# Design review: a minibinder for a response regulatory domain-containing protein

The target was a response regulatory domain-containing protein.

Target sequence: MARILIVDDSPADLKFMEAALKGTSHSVTALNDPAQVEAVADQMRPDLLLVDVVMPGRNGYEVVRGLRRQPGMEALKVVFVSSKGNETDVKWGLRQGADDYIVKPYTPEQVLGVVNRLIG

Starting binder sequence: NLEELVKKFKELYEELEEYFDEGDEDGIENAFYKFSQEYDDEELRLLIFDFKEEFMEEFEKGNKKNAEKAGKKFLKKILKRQ

Computed backbone of the complex, before any changes:
């Protein structure tokens, strides 16, 4: 059992991701507000972050950079989940230290495959 | 068009210089990202990405002169695209 934090400003996208992960033994926390990510992560200490890139106010790259500054976040696995799937978008995400990148729209099987590979 | 792109690049570089002097990595990263998102041209986006990578490498070393060379190289490349 691992702890998964999903961050997306779209309630519909959060619900879809939660449903995709429902059959796993992992604990899932959904967060709609990217400004709260450090506080929530500090409290729950996630093993995996699934975060949207395009969010108003604070994009997913800013979120990951902020989290990496916190002590104890060195082992955190990071996956971007985004409608932006061009070669440069993926390069940008991986350069920010992501372990994988999922392009919307995705299937539950794609998400589960990434989760199993990164945290088992 | 090229005239607009050169104008936007110059505006970007003014911001990058300020962020460099302040040691503001987030400012630099965000400025490059926003610049890249103004264009739907993948070839140009790759050029912007390469520029960012060179600039960030020199920023981490504190070498402002070499960071300027990255900007000059980018400008030369976009002028050749016509």
């Amino acid at each position: 059992m691992a702890r998964i934090l999903i961050v997306d400003d779209s309630p519909a996208d959060l619900k879809f991701m939660e449903a995709a992960l429902k059959g796993t033994s992992h604990s899932v926390t959904a967060l709609n507000d990217p400004a709260q990510v450090e506080a929530v992560a500090d409290q729950m200490r996630p093993d995996l972050l699934l975060v949207d890139v395009v969010m108003p106010g604070r994009n997913g790259y800013e979120v990951v950079r902020g989290l990496r500054r916190q002590p104890g976040m060195e082992a955190l696995k990071v996956v971007f989940v985004s409608s932006k799937g061009n070669e440069t978008d993926v390069k940008w995400g991986l350069r920010q230290g992501a372990d994988d990148y999922i392009v919307k729209p995705y299937t539950p099987e794609q998400v589960l495959g990434v989760v199993n590979r990164l945290i088992g | 068009n090229l005239e607009e792109l050169v104008k936007k690049f110059k505006e970007l570089y003014e911001e990058l210089e300020e962020y460099f002097d302040e040691g503001d990595e987030d400012g630099i990263e965000n400025a490059f990202y926003k610049f890249s998102q103004e264009y739907d041209d993948e070839e140009l986006r790759l050029l912007i990405f390469d520029f960012k990578e060179e600039f960030m490498e020199e920023f981490e070393k504190g070498n402002k002169k070499n960071a300027e060379k990255a900007g000059k190289k980018f400008l030369k490349k976009i002028l050749k695209r016509q």

Every structure and every change in binding described here was predicted by computation, and none was measured.

## Mutant 1: D26L and E53N

Carrying D26L and E53N, the binder was predicted to bind far worse than the starting design. Binder Asp26, on helix 2, had formed salt bridges with target Arg65 and Arg69, while binder Glu53, on helix 3, had packed against and paired with target Arg95. The mutant could not be placed reliably on the target. Removing negative charge opposite these arginines was a plausible cause, though the replacements were not tested separately.

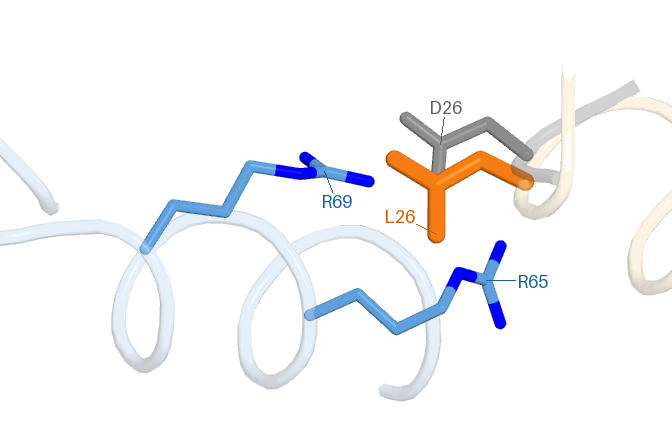
D26L near target Arg65 and Arg69, overlaid on the earlier pose, with the old side chain gray, the new one orange and target residues blue. Dashes in these pictures mark polar contacts in a single prediction; only those that persist from model to model count as bonds in the text.

## Mutant 2: E53D

Scoring E53D suggested poorer binding to the target, so the starting sequence remained the working design. Aspartate kept the charge of binder Glu53 but was a methylene group shorter. No dependable pose emerged, but charge alone was apparently not enough: the shorter side chain may have offered too little reach and nonpolar surface to lie against target Arg95.

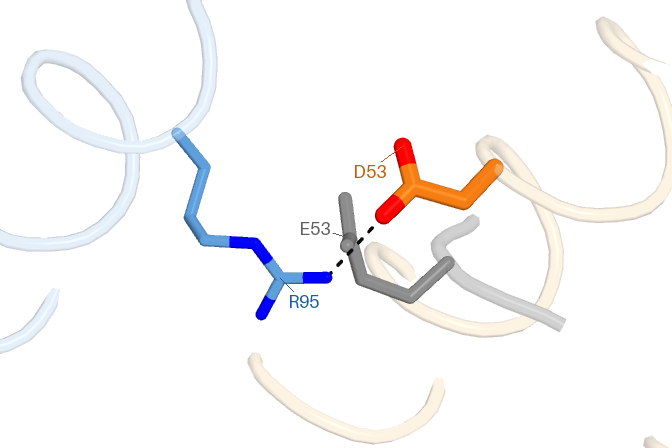
E53D beside target Arg95.

## Mutant 3: R45H and L46Y

Once R45H and L46Y were introduced, the design became a much weaker binder in the prediction. Arg45 and Leu46, on binder helix 3, had both rested against target Thr88. Rigid rings may have fitted around that small residue less easily than the original side chains, but the modelled complex was too uncertain to show this.

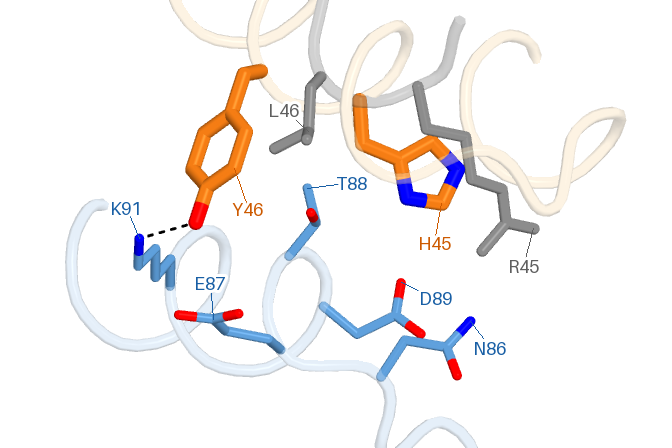
R45H and L46Y with target Glu87, Thr88, Asp89 and Lys91.

## Mutant 4: N30R and L46N

With N30R and L46N, the computed affinity of the binder for the target fell. Binder Asn30 had hydrogen-bonded to target Glu62 and Arg65, and binder Leu46 had touched target Thr88. The new contacts could not be assigned. An arginine near target Arg65 may have been repelled, and asparagine at binder position 46 offered less hydrophobic surface.

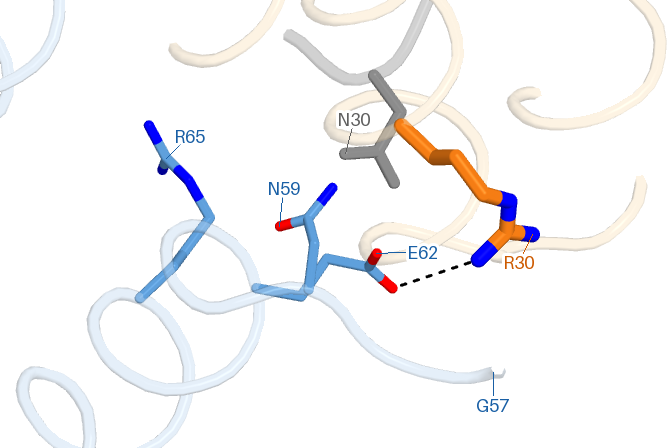
N30R with target Asn59, Glu62 and Arg65.

## Mutant 5: D26E, Y33W and E42S

D26E, Y33W and E42S together were expected to weaken binding greatly. Binder Tyr33 had packed against target Tyr61 and Trp92, and binder Glu42 had hydrogen-bonded to target Thr88 and to the backbone of Glu87 and Thr88. With no trustworthy pose, several explanations stayed open: serine could have been too short, tryptophan too bulky, or glutamate too long to reproduce the salt bridges of binder Asp26.

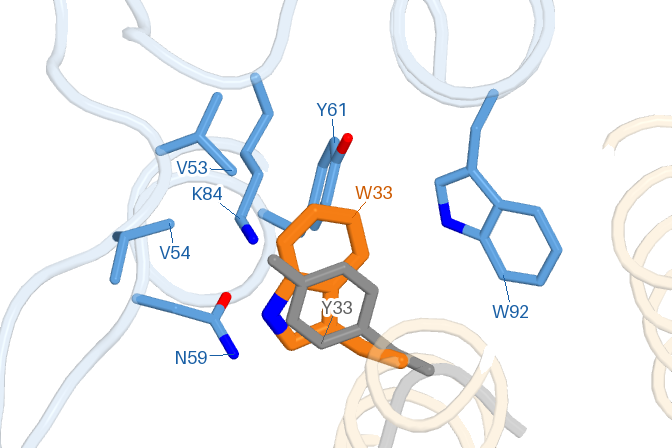
Y33W among target Tyr61, Lys84 and Trp92.

## Mutant 6: E42P, R45M and L46F

Carrying E42P, R45M and L46F, the binder was modelled as binding worse than the working design. The original residues had all gathered around target Thr88, and the placement of their replacements was uncertain. Proline could not supply the hydrogen bonds of binder Glu42, and a more hydrophobic patch apparently did not compensate.

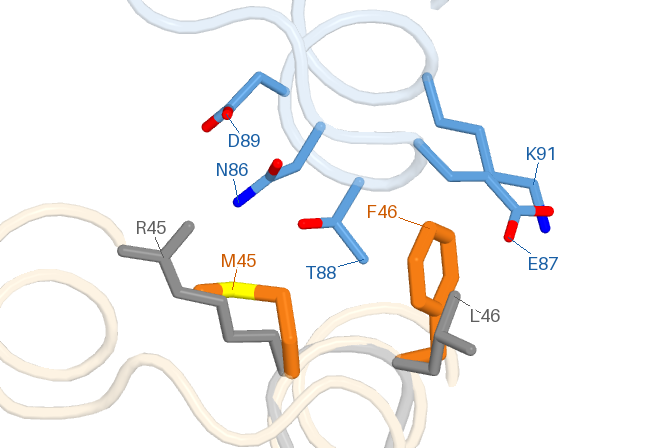
R45M and L46F overlaid on the earlier pose, near target Glu87, Thr88, Asp89 and Lys91.

## Mutant 7: F9Y

Scoring F9Y suggested essentially unchanged binding, and the replacement was not kept. Position 9 lay on binder helix 1, where neither phenylalanine nor tyrosine made lasting contact with the target. The added hydroxyl presumably had nothing to contribute to the interface.

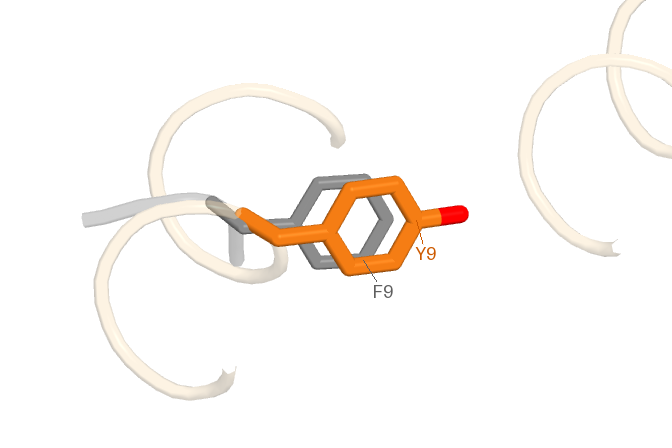
F9Y, with no target residue near enough to be drawn.

## Mutant 8: N30D and S36L

Once N30D and S36L were introduced, predicted binding became tighter, and this mutant became the working design. Binder Asp30 exchanged the hydrogen bonds of asparagine for a salt bridge with target Arg65, although it sat near the like charge of target Glu62. Binder Ser36 had touched target Trp92, whereas Leu36 reached both Trp92 and Thr88.

Elsewhere, binder Leu46 gained contact with target Glu87, binder Gln37 lost its hydrogen bond to target Lys84, and binder Glu42 stopped packing against target Thr88. The gain could have come from the new charge pair, the fuller hydrophobic contact or both.

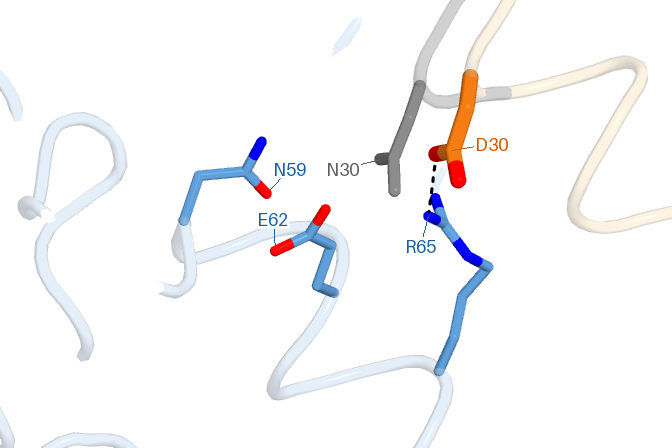
N30D with target Asn59, Glu62 and Arg65.

## Mutant 9: R45I and K52M

With R45I and K52M, the predicted affinity fell sharply. In the working design, binder Arg45 lay against target Thr88 and formed a salt bridge with Asp89, while binder Lys52 leaned on target Trp92. The mutant had no well-defined binding position. Isoleucine could not keep the salt bridge, which was a possible cause, but the effect of methionine was not separated from it.

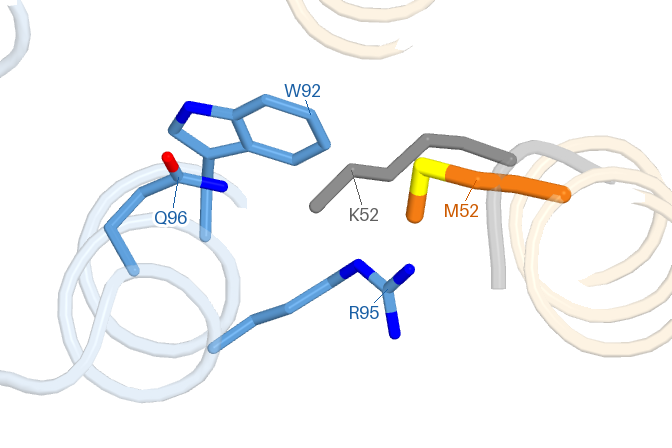
K52M near target Trp92, Arg95 and Gln96.

## Mutant 10: Q37E

Q37E was expected to improve binding, and it was carried forward. Gln37, on binder helix 2, had only grazed target Lys84, whereas Glu37 formed a salt bridge with it. Binder Leu46 also gained contact with target Lys91. Because glutamate is nearly the same shape as glutamine, the benefit probably came from charge, with attraction to target Lys84 outweighing repulsion from nearby Asp89.

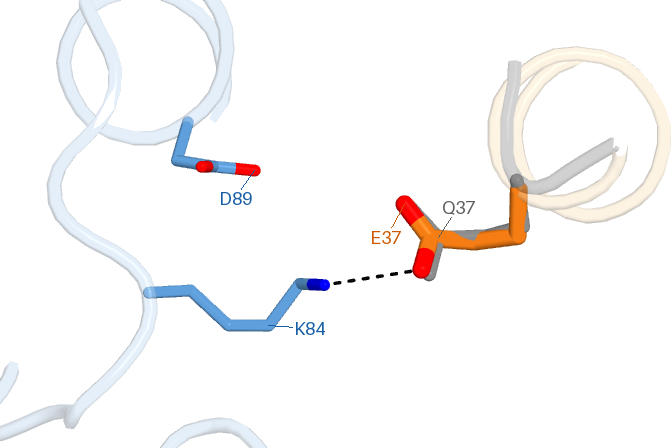
Q37E with target Lys84 and Asp89.

## Mutant 11: F32Y, E42K and E53F

Carrying F32Y, E42K and E53F, the binder was predicted to bind far worse than the working design. Binder Phe32 had packed against target Trp92, binder Glu42 had held the target backbone at Glu87 and Thr88, and binder Glu53 had paired with target Arg95. No reliable complex was obtained. Lysine cannot accept hydrogen bonds as a carboxylate does, which may have mattered, though either aromatic replacement could also have contributed.

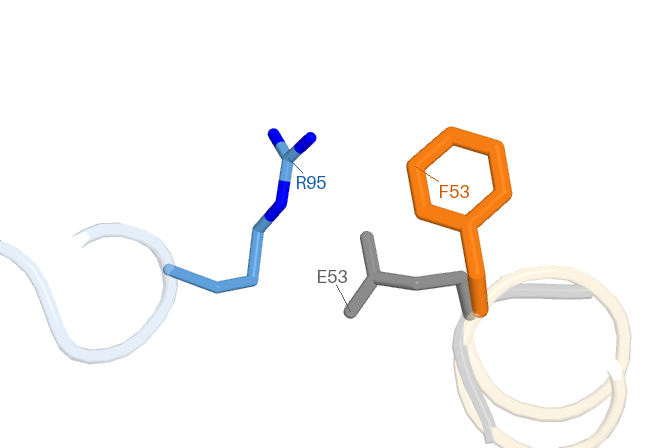
E53F overlaid on the earlier pose, beside target Arg95.

## Mutant 12: K52Y, E53L and M56A

Scoring K52Y, E53L and M56A suggested better binding, and all three helix 3 replacements entered the working design. Binder Tyr52 kept lysine's contact with target Trp92, added packing against Arg95 and hydrogen-bonded to Gln96. Binder Leu53 gave up the salt bridge to target Arg95 but still lay against it, and Ala56 brushed the same arginine where Met56 had made no lasting contact.

On helix 2, binder Asp26 gained packing against target Arg65, while binder Glu29 lost that packing and its hydrogen bond to target Gln96. Taken together, the replacements suggested that target Arg95 could be engaged through its flat guanidinium group and aliphatic stem without a charge partner.

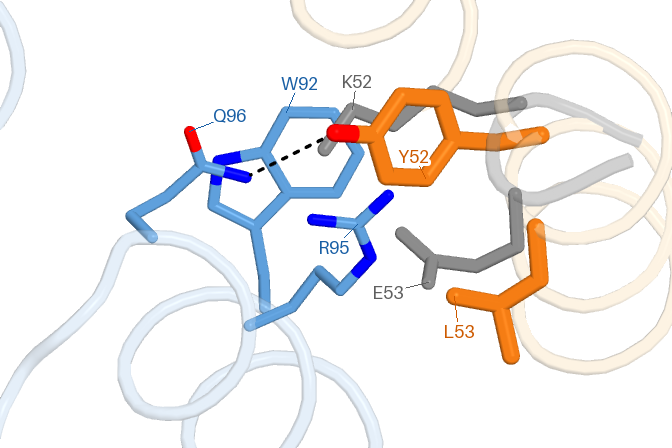
K52Y and E53L with target Trp92, Arg95 and Gln96.

## Mutant 13: F32L and E42H

Once F32L and E42H were introduced, the design became a far weaker binder in the model. Binder Leu32 still touched target Trp92, as phenylalanine had. Binder His42 packed against and hydrogen-bonded to target Glu87, but lacked glutamate's bonds to Thr88 and the backbone. Binder Glu29 regained its bond to target Gln96, and binder Asp26 lost its packing against target Arg65. The missing bonds at position 42 offered one explanation, and the smaller side chain at position 32 another.

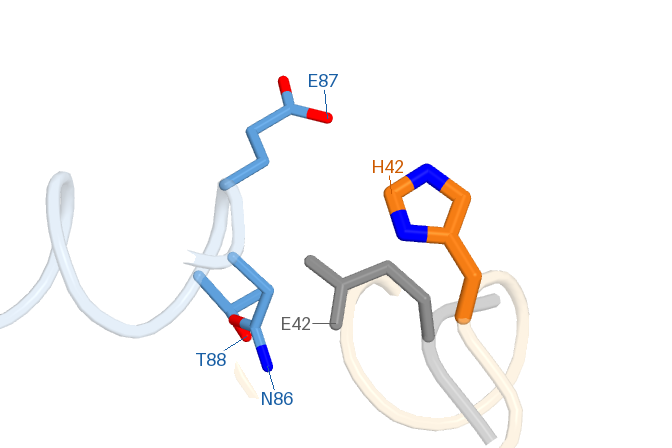
E42H beside target Asn86, Glu87 and Thr88.

## Mutant 14: E29Q and F49Q

With E29Q and F49Q, the computed affinity dropped steeply. Binder Glu29 had formed a salt bridge with target Arg65, and binder Phe49 had nestled among target Lys91, Trp92 and Arg95. The mutant's contacts were unresolved. A polar amide probably suited that surface of indole ring and aliphatic stems poorly, although the lost charge at position 29 could not be excluded.

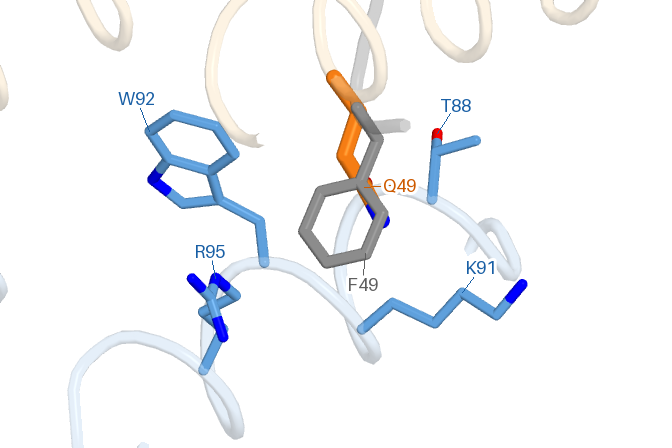
F49Q among target Thr88, Lys91, Trp92 and Arg95.

## Mutant 15: E29T and Y33L

E29T and Y33L were expected to improve binding, and both were kept. Binder Thr29 traded glutamate's salt bridge with target Arg65 for packing against Trp92. Binder Leu33 preserved tyrosine's contacts with target Tyr61 and Trp92. Close approaches of like charges also disappeared, between binder Glu37 and target Asp89 and between binder Arg45 and target Lys84. Better enclosure of the tryptophan and reduced repulsion were both plausible reasons.

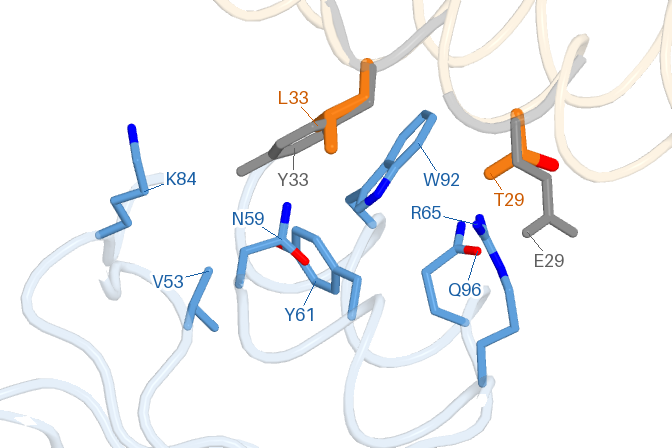
E29T and Y33L with target Tyr61, Arg65, Trp92 and Gln96.

## Mutant 16: D26E and E42K

Carrying D26E and E42K, the binder was computed to bind much worse than the working design. Binder Asp26 had paired with target Arg65 and Arg69, and binder Glu42 had bonded to target Glu87 and Thr88. The prediction did not settle on a pose. Lysine might have seemed a good partner for target Glu87, but glutamate's backbone hydrogen bonds may have been worth more. Lengthening the side chain at position 26 could also have disturbed its salt bridges.

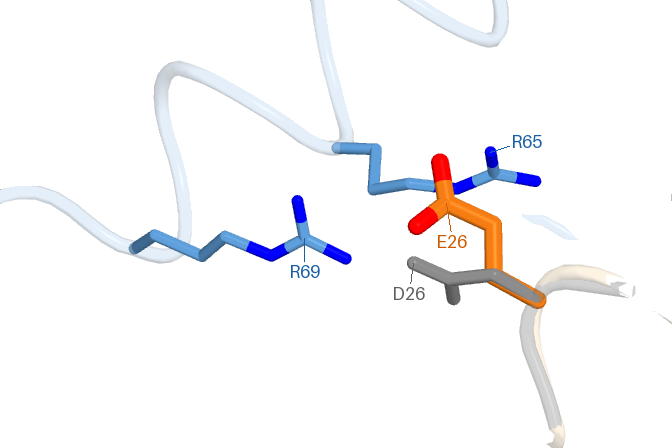
D26E overlaid on the earlier pose, near target Arg65 and Arg69.

## Mutant 17: F9Y, K10F and L33Y

Scoring F9Y, K10F and L33Y suggested about the same binding, and the working design was retained. Binder positions 9 and 10 had no persistent target contact before or after. The restored Tyr33 touched target Tyr61 and Trp92 as leucine had, and the like-charge approaches relieved in mutant 15 returned. This hinted that the earlier gain owed more to binder Thr29 than to Leu33 or reduced repulsion, although the helix 1 replacements blurred the comparison.

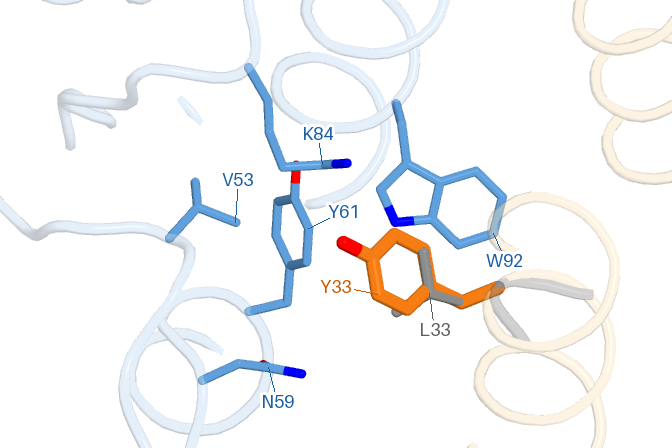
L33Y among target Tyr61, Lys84 and Trp92.

## Mutant 18: D30A and L33P

Once D30A and L33P were introduced, predicted binding became much weaker. Binder Asp30 had paired with target Arg65, and binder Leu33 had covered target Tyr61 and Trp92. No convincing bound arrangement was found. Alanine removed the charge, and proline, which lacks a backbone amide hydrogen, may have distorted helix 2.

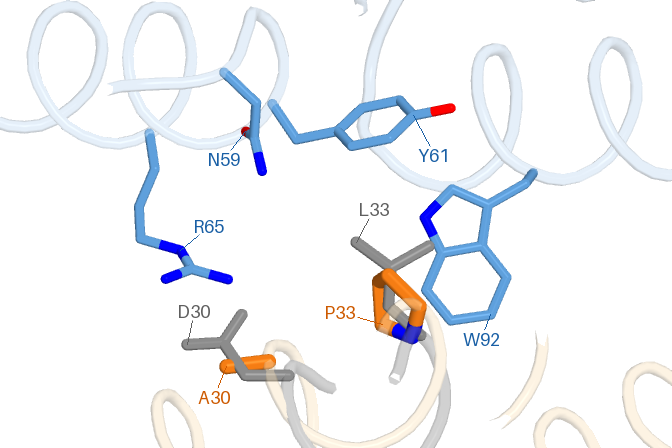
D30A and L33P overlaid on the earlier pose, with target Tyr61, Arg65 and Trp92.

## Mutant 19: Y52G

With Y52G, the modelled affinity fell a long way. Binder Tyr52 had packed against target Trp92 and Arg95 and hydrogen-bonded to Gln96. The mutant's pose was uncertain, but glycine had no side chain to make those contacts, and its flexibility may also have loosened helix 3.

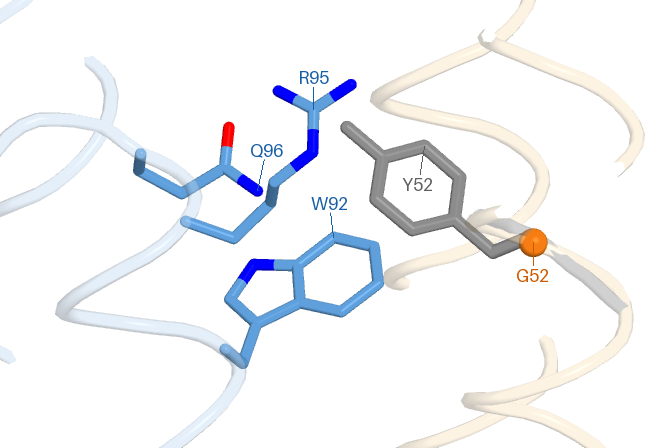
Y52G overlaid on the earlier pose, with target Trp92, Arg95 and Gln96.

## The final design

The best design was mutant 15, predicted to bind far better than the start and with a confidently modelled interface. It carried E29T, N30D, Y33L, S36L, Q37E, K52Y, E53L and M56A.

Final binder sequence: NLEELVKKFKELYEELEEYFDEGDEDGITDAFLKFLEEYDDEELRLLIFDFYLEFAEEFEKGNKKNAEKAGKKFLKKILKRQ

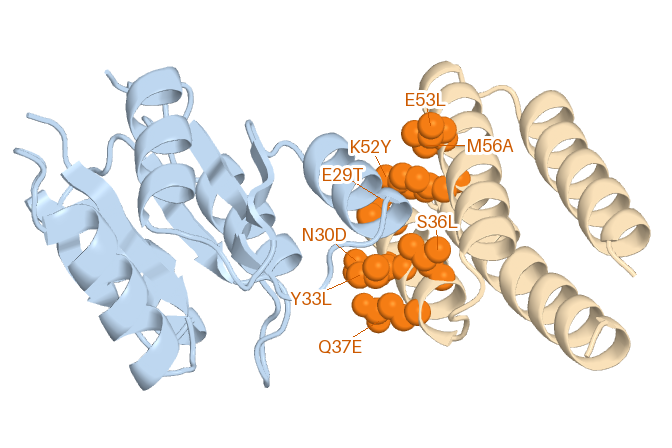
The whole final complex, with the target pale blue, the binder pale orange and side chains that differ from the start as orange spheres.

## What this target wants from a binder

The predictions favored a largely hydrophobic enclosure of target Trp92, built from binder Thr29, Phe32, Leu33 and Leu36 on helix 2 and Phe49 and Tyr52 on helix 3. Position 33 appeared to accept leucine or tyrosine. Binder Phe49, Tyr52 and Leu53 also covered target Arg95, and the tyrosine added a hydrogen bond to target Gln96.

Around that core, the favored designs set binder Asp26 against target Arg65 and Arg69, and binder Asp30 against target Arg65. They kept binder Glu42 bonded to the target backbone at Glu87 and Thr88, binder Arg45 paired with target Asp89, and binder Leu46 against target Glu87 and Lys91. Glutamate at binder position 37 improved predicted binding on its own, although its salt bridge to target Lys84 was not among the final model's contacts.

The clearest things to avoid in the binder were glycine at position 52 and aspartate at 53, each unfavorable when modelled alone. The predictions also disfavored every mutant that replaced Asp26, Phe32, Glu42, Arg45, Leu46 or Phe49, or put proline in an interface helix. Those replacements always came with others, so they argued for caution at each position without establishing its individual cost.